Design review: a nanobody against shikimate kinase from Flavobacteriia

Target sequence: MKKIVLVGYMGSGKSHIGQLLSKMLHLHYLDLDDVIENHENKSIKNIFETQGEIYFRKIEHQILNELMQNANDMVLSLGGGTPCYYDNYHWLENPKIQSIYLEASVATLFERLQTQKAKRPILAPLSDDEMSSFIAKHLFERNEFYRKSQHIVSVNQKTPEQIVQEILLLLA

Starting nanobody: QVQLVESGGGLVQVGGSLRLSCVVSGSFSPIAWMGWYRQAPGKRREMVADIDSGFVTEYAGSVKGRFTISRDNAKKTSYLQMNNVKPEDTGVYYCRLSDKREYWGQGTQVTVSS

Predicted complex (target, then binder):
Amino acid sequence: MKKIVLVGYMGSGKSHIGQLLSKMLHLHYLDLDDVIENHENKSIKNIFETQGEIYFRKIEHQILNELMQNANDMVLSLGGGTPCYYDNYHWLENPKIQSIYLEASVATLFERLQTQKAKRPILAPLSDDEMSSFIAKHLFERNEFYRKSQHIVSVNQKTPEQIVQEILLLLA
Amino acid sequence: QVQLVESGGGLVQVGGSLRLSCVVSGSFSPIAWMGWYRQAPGKRREMVADIDSGFVTEYAGSVKGRFTISRDNAKKTSYLQMNNVKPEDTGVYYCRLSDKREYWGQGTQVTVSS
């Protein structure tokens, strides 16, 4: 049984890399946020606005546990915050799970997120200096959870194809 | 106990259409995967269509563009719409559900005649 879990900060490329990797491995690709939205029949934004963050993190934890215990193999990307809540990080340490941290520098994240700043409420009101400082602090707070992953793959100055090939070698 | 009951199988003419249904009873995860498999005489059971926890669908190459899987969580039902059927589509069609365990229906016969 093979479950491959991708973690990383927003802008690290989890979705794109996950989709490419799943095609190469002939596995379904799932995004945890999409599964949550389908389950709740609401967007993540709407869940936060109507039911709050505590509710969201609770349902996120429950759905993650169900996916990790599912009989099917898959490539699953987690939300950037997912590993940091409850005991969700223990799945990254589980020897039956192939967890991969897609590690990006603050510079790489800043560059990638600038083009999507307006679409991300946590970033939208920030100046460039504020955004860089926010990313650095936020990543620092989350990094200990991401680094519980079994594999750490840098995405800096690499193409998606190079990253996928590196992952495939690690999983062989 | 989780039980899967297929219906809608039968005889259909080449180029025709048929809709299979799978009603699931019992307690199962709402994010379970659902799927349809088939087995022709003398062959192994093969995947026809899957719909995963994110409602993303996947199809065998031989049915892509002709068959559509869908699910209705309120009715605990998955559907396989079979359009433009071919003789090669003849076989026993099995419904699959997967959460912590894997569950199969009894199968329903589909026979494509000219």

The site on the target combines helical residues (Asp34, Val35, Asn38, His39, Ile63, Glu66, Gln69), strand residues (Tyr29, Leu30, Met74) and loop residues (His28, Asn70, Ala71, Asn72). In the starting nanobody, CDR1 reaches the helices and the patch around target His28 and Met74, CDR2 meets target His28, Leu30, Val35 and Asn38, and CDR3 follows target Gln69 to Asn72. Numbering runs sequentially along each chain, with no antibody scheme.

All structures and outcomes here are computed, and none has been confirmed by experiment. Each variant makes its replacements in the nanobody and is compared with the parent sequence, the best design up to that point.

Variant 1. The short version for Asp99Asn: likely no change in predicted binding. This CDR3 residue makes a backbone-to-backbone hydrogen bond with target Ala71, and asparagine keeps it. The side-chain charge appears to matter little to a main-chain contact. The parent sequence stays.

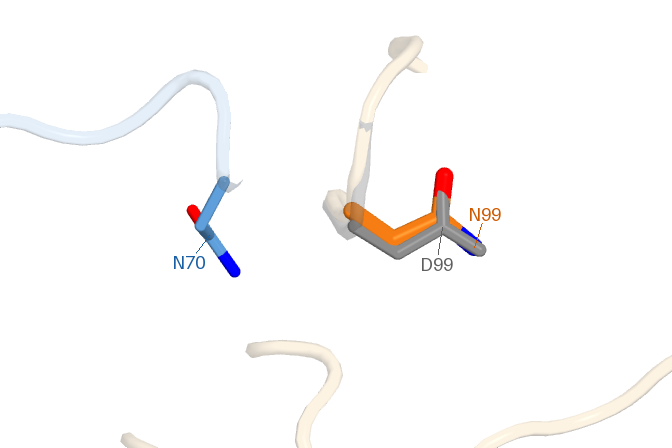
Asp99Asn near target Asn70, with the old side chain gray, the new one orange and target residues blue, as in all close-ups. The close-ups each come from a single predicted structure, whose polar contacts are dashed; the description keeps to bonds found in a majority of the models.

Variant 2. With Val56Gln, the nanobody is predicted to grip the target better. In CDR2, valine only grazes target His28, while glutamine lightly touches both His28 and Tyr29. A longer, polar side chain may suit this edge of the site, though such faint contacts do not fully explain the gain. Gln56 is carried forward.

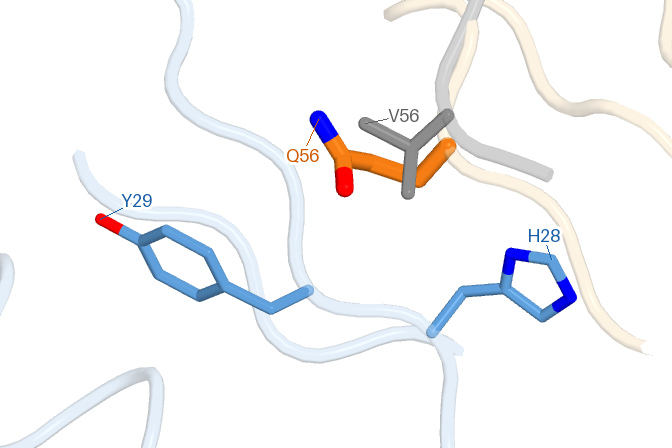
Val56Gln with target His28 and Tyr29.

Variant 3. Pro30Leu + Trp33Tyr sharply weakens predicted affinity. In the parent's CDR1, Pro30 rests against target His39, and Trp33 against target His28, Asn72 and Met74. The variant has no reliable modelled placement, so its contacts are unknown. Losing proline's rigidity or changing the aromatic ring could be responsible, and both replacements are dropped.

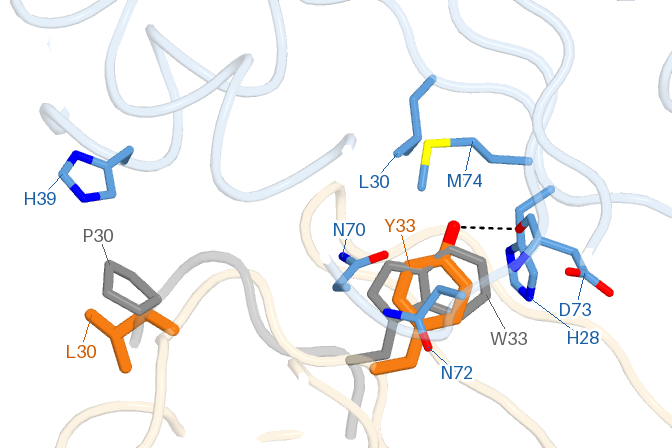
Pro30Leu and Trp33Tyr with target His28, Leu30, His39, Asn70, Asn72, Asp73 and Met74.

Variant 4. The complex bearing Ser29Ala + Ser98Leu is predicted to be far looser than the parent's. Ser29 in CDR1 hydrogen-bonds to target Glu66, and Ser98 in CDR3 to target Asn72. Neither new side chain has a hydroxyl to do that job, which may be why no dependable binding mode emerges. The two effects cannot be separated, and the parent sequence stands.

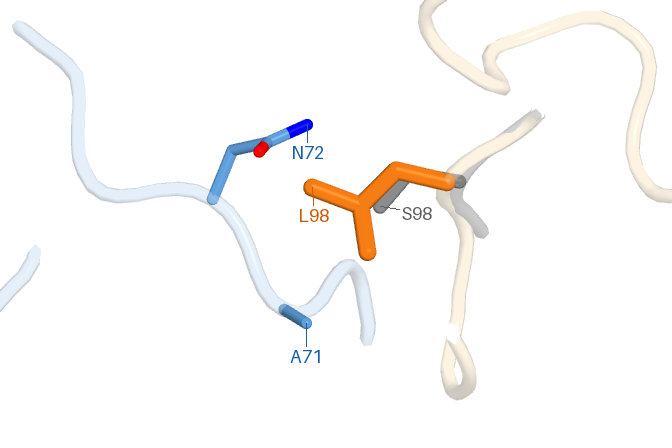
Ser98Leu with target Ala71 and Asn72.

Variant 5. For Trp33Asn, predicted affinity is severely compromised. The nanobody can no longer be placed on the target with any certainty. A small polar amide probably cannot cover the surface that tryptophan spans across target His28, Asn72 and Met74. This single replacement isolates position 33 as important, and it is not kept.

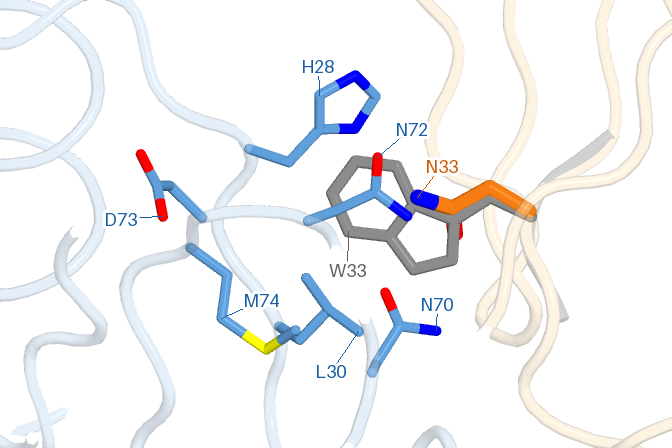
Trp33Asn laid onto the earlier design's pose, with target His28, Leu30, Asn70, Asn72, Asp73 and Met74.

Variant 6. The short version for Pro30Tyr + Asp52Met: predicted binding is about the same. Tyr30 lies against target His39 as proline does. In CDR2, Met52 finds no lasting contact, giving up aspartate's hydrogen bond to target His28 and its packing on His28 and Leu30.

Elsewhere, nanobody Phe55 gains target Val35, and Gln56 gains target Leu30 and a hydrogen bond to the Tyr29 backbone. Nanobody Ile31 loses target His39 and Ile63, and Gly54 loses its backbone bond to target Asn38. Gains and losses may cancel. The parent sequence is retained.

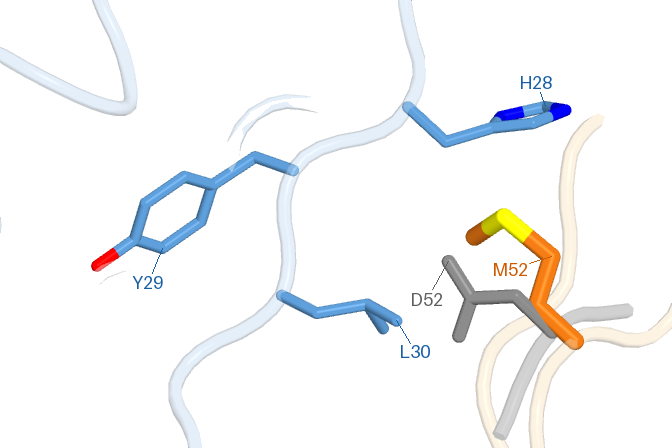
Asp52Met with target His28, Tyr29 and Leu30.

Variant 7. With Asp99Tyr, the modelled grip on the target is worse. Tyrosine keeps the backbone bond to target Ala71 and adds packing on Glu66 and Asn70, while nanobody Ile31 gains a backbone bond to target Asn70. However, Ile31 loses target His39 and Ile63, and nanobody Ser53 loses target Val35. The bulky ring may shift the nanobody away from the helices, costing more than it adds. Asp99 stays.

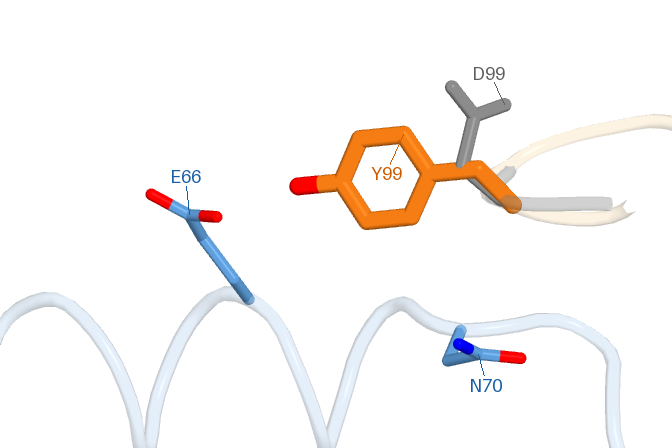
Asp99Tyr with target Glu66 and Asn70.

Variant 8. Ser29Lys + Gly54Asp + Arg96Glu greatly weakens predicted affinity. All three positions make hydrogen bonds in the parent: Ser29 to target Glu66, the Gly54 backbone to target Asn38, and Arg96 in CDR3 to target Asn72. No credible complex is modelled for the variant. Reversing the charge at 96 removes a hydrogen-bond donor, but the added bulk and charge at 29 or 54 could equally be the cause. None is kept.

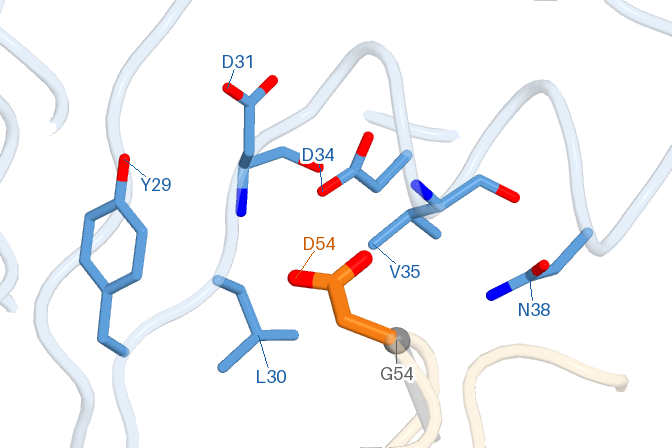
Gly54Asp laid onto the earlier design's pose, with target Tyr29, Leu30, Asp31, Asp34, Val35 and Asn38.

Variant 9. The complex bearing Asp50Ser + Arg96Asp + Ser98Thr is expected to be much looser than the parent's, and its arrangement is uncertain. In the parent, Asp50 in CDR2 hydrogen-bonds to target His28, while Arg96 and Ser98 both bond to target Asn72. Threonine keeps a hydroxyl but adds a methyl branch, and the other two side chains become shorter. Disturbing this polar network is a plausible cause, with no one replacement singled out. The parent sequence stays.

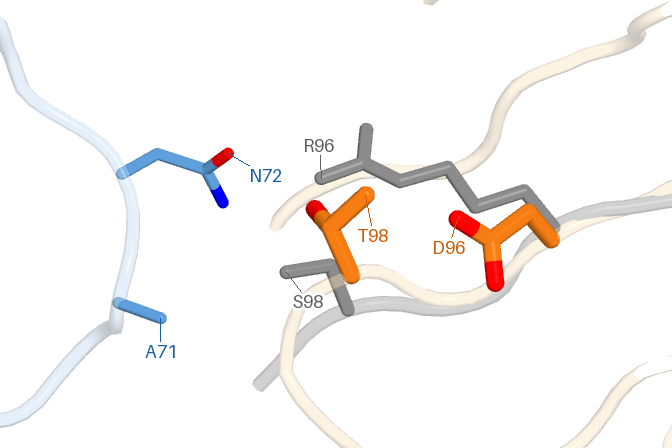
Arg96Asp and Ser98Thr laid onto the earlier design's pose, with target Ala71 and Asn72.

Variant 10. For Glu58Tyr, predicted affinity is improved. Both side chains at this CDR2 position pack against target His28, but tyrosine also hydrogen-bonds to the backbone of target Tyr29. Its ring probably suits the histidine while holding the hydroxyl within reach of the strand. Nanobody Ile31 also trades target Ile63 for Val35. Tyr58 joins Gln56 in the parent sequence.

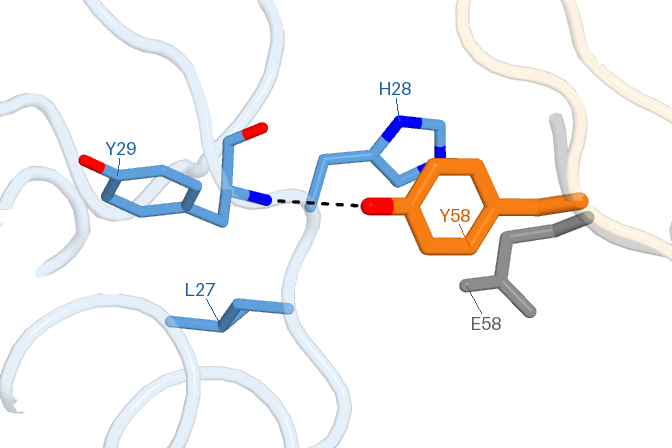
Glu58Tyr with target Leu27, His28 and Tyr29.

Variant 11. The short version for Ser29Tyr: likely far worse binding in the model. The hydrogen bond to target Glu66 gives way to simple packing, and a new contact between nanobody Trp33 and target Leu30 does not compensate. Tyrosine has a hydroxyl too, but apparently carries it too far from the backbone to serve as serine's does. Ser29 stays.

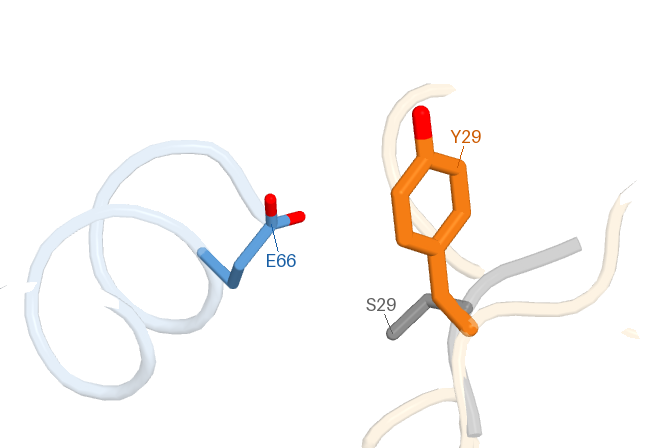
Ser29Tyr with target Glu66.

Variant 12. With Ile31Leu + Glu102Asp, the nanobody is predicted to hold the target better. In CDR1, isoleucine contacts target Val35, His39, Glu66 and Leu67, whereas leucine contacts His39, Ile63 and Glu66. In CDR3, Asp102 brushes target Ala71, where glutamate has no stable contact. Nanobody Pro30 loses target His39, and Ser53 loses target Val35.

Leucine's branching may fit better between the helices, but the contacts give no clear explanation and neither replacement is tested alone. Both are carried forward.

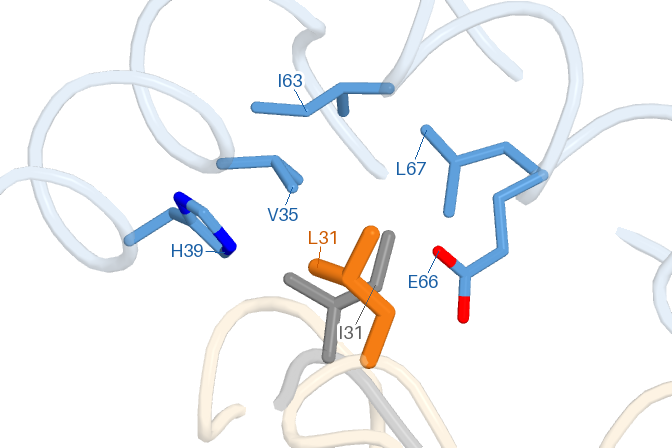
Ile31Leu with target Val35, His39, Ile63, Glu66 and Leu67.

Variant 13. Ser29Arg + Gly54Ser weakens predicted affinity by a large margin, even though Arg29 forms a salt bridge with target Glu66. Ser54 only skims target Leu30, Val35 and Asn38, losing glycine's backbone bond to Asn38. Nanobody Gln56 gains a bond to the target Tyr29 backbone, but Ser98 loses its backbone bond to target Asn70. Either larger side chain might displace the loops, and charge pairing does not rescue the variant. Both replacements are dropped.

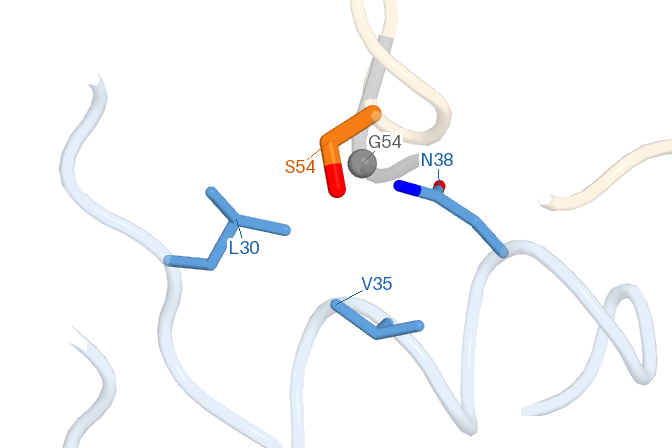
Gly54Ser with target Leu30, Val35 and Asn38.

Variant 14. The complex bearing Leu31Met + Tyr58Phe + Ser98Tyr is predicted to be far looser than the parent's, with no trustworthy placement. Methionine changes the shape presented to target His39, Ile63 and Glu66. Phenylalanine lacks the hydroxyl that reaches the target Tyr29 backbone. Tyrosine puts a large ring where serine bonds to target Asn70 and Asn72. Any of these could contribute, and the parent sequence stands.

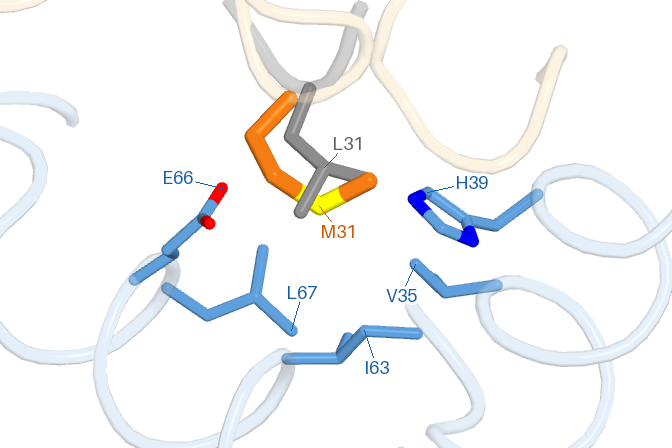
Leu31Met with target Val35, His39, Ile63, Glu66 and Leu67.

Variant 15. For Trp33Phe + Asp52Leu + Arg101Gly, predicted affinity is improved. Phe33 keeps tryptophan's contacts with target His28, Asn72 and Met74 and adds Asn70. Leu52 gives up target His28 but still packs on Leu30, a natural partner for an aliphatic side chain. In CDR3, Gly101 only grazes target Ala71, as arginine does.

Nanobody Asp50 now packs on target His28 and hydrogen-bonds to both His28 and Asn72, while Gly54 loses its bond to target Asn38. The smaller ring may give Asp50 room, though the gain belongs to the three replacements together. All are kept.

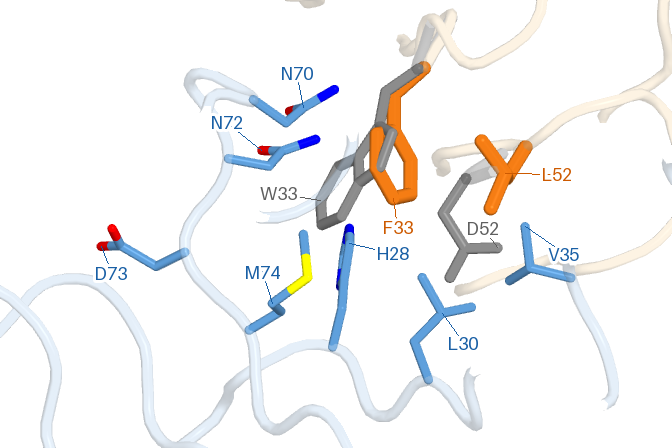
Trp33Phe and Asp52Leu with target His28, Leu30, Val35, Asn70, Asn72, Asp73 and Met74.

Variant 15 is the best design overall, with a confidently modelled interface and far better predicted binding than the start. It carries Ile31Leu + Trp33Phe + Asp52Leu + Val56Gln + Glu58Tyr + Arg101Gly + Glu102Asp.

Final nanobody: QVQLVESGGGLVQVGGSLRLSCVVSGSFSPLAFMGWYRQAPGKRREMVADILSGFQTYYAGSVKGRFTISRDNAKKTSYLQMNNVKPEDTGVYYCRLSDKGDYWGQGTQVTVSS

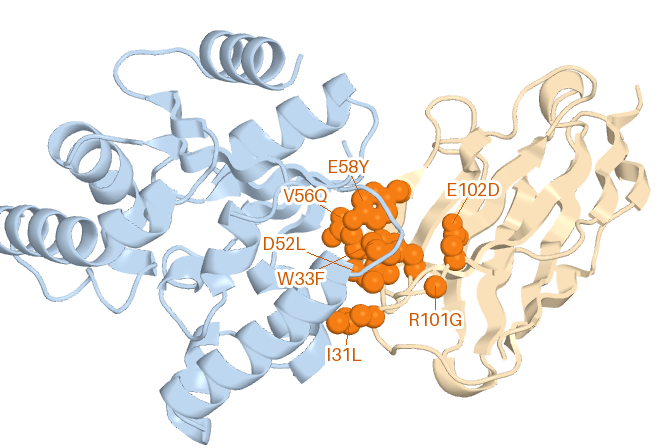
The whole final complex, with the target pale blue, the nanobody pale orange and side chains that differ from the start as orange spheres.

The predictions favor a nonpolar center on the nanobody: an aromatic ring at 33 over target His28, Asn72 and Met74, leucine at 31 against target Ile63 and Glu66, and leucine at 52 against target Leu30. These final choices all arrive in combinations. The gains isolated by single replacements are Gln56, which ends up against target Leu30, and Tyr58, which pairs packing on target His28 with a bond to the Tyr29 backbone.

Around that center, the predictions favor well-placed hydrogen bonds: a small hydroxyl at nanobody position 29 for target Glu66, Asp50 for target His28 and Asn72, and Arg96 and Ser98 for target Asn72. Position 99 binds target Ala71 through its backbone and accepts aspartate or asparagine.

They disfavor tyrosine at nanobody positions 29 and 99 and asparagine at 33. Every variant that alters Ser29, Gly54, Arg96 or Ser98 also fares far worse, so these are best left alone, although only Ser29 is tested by itself.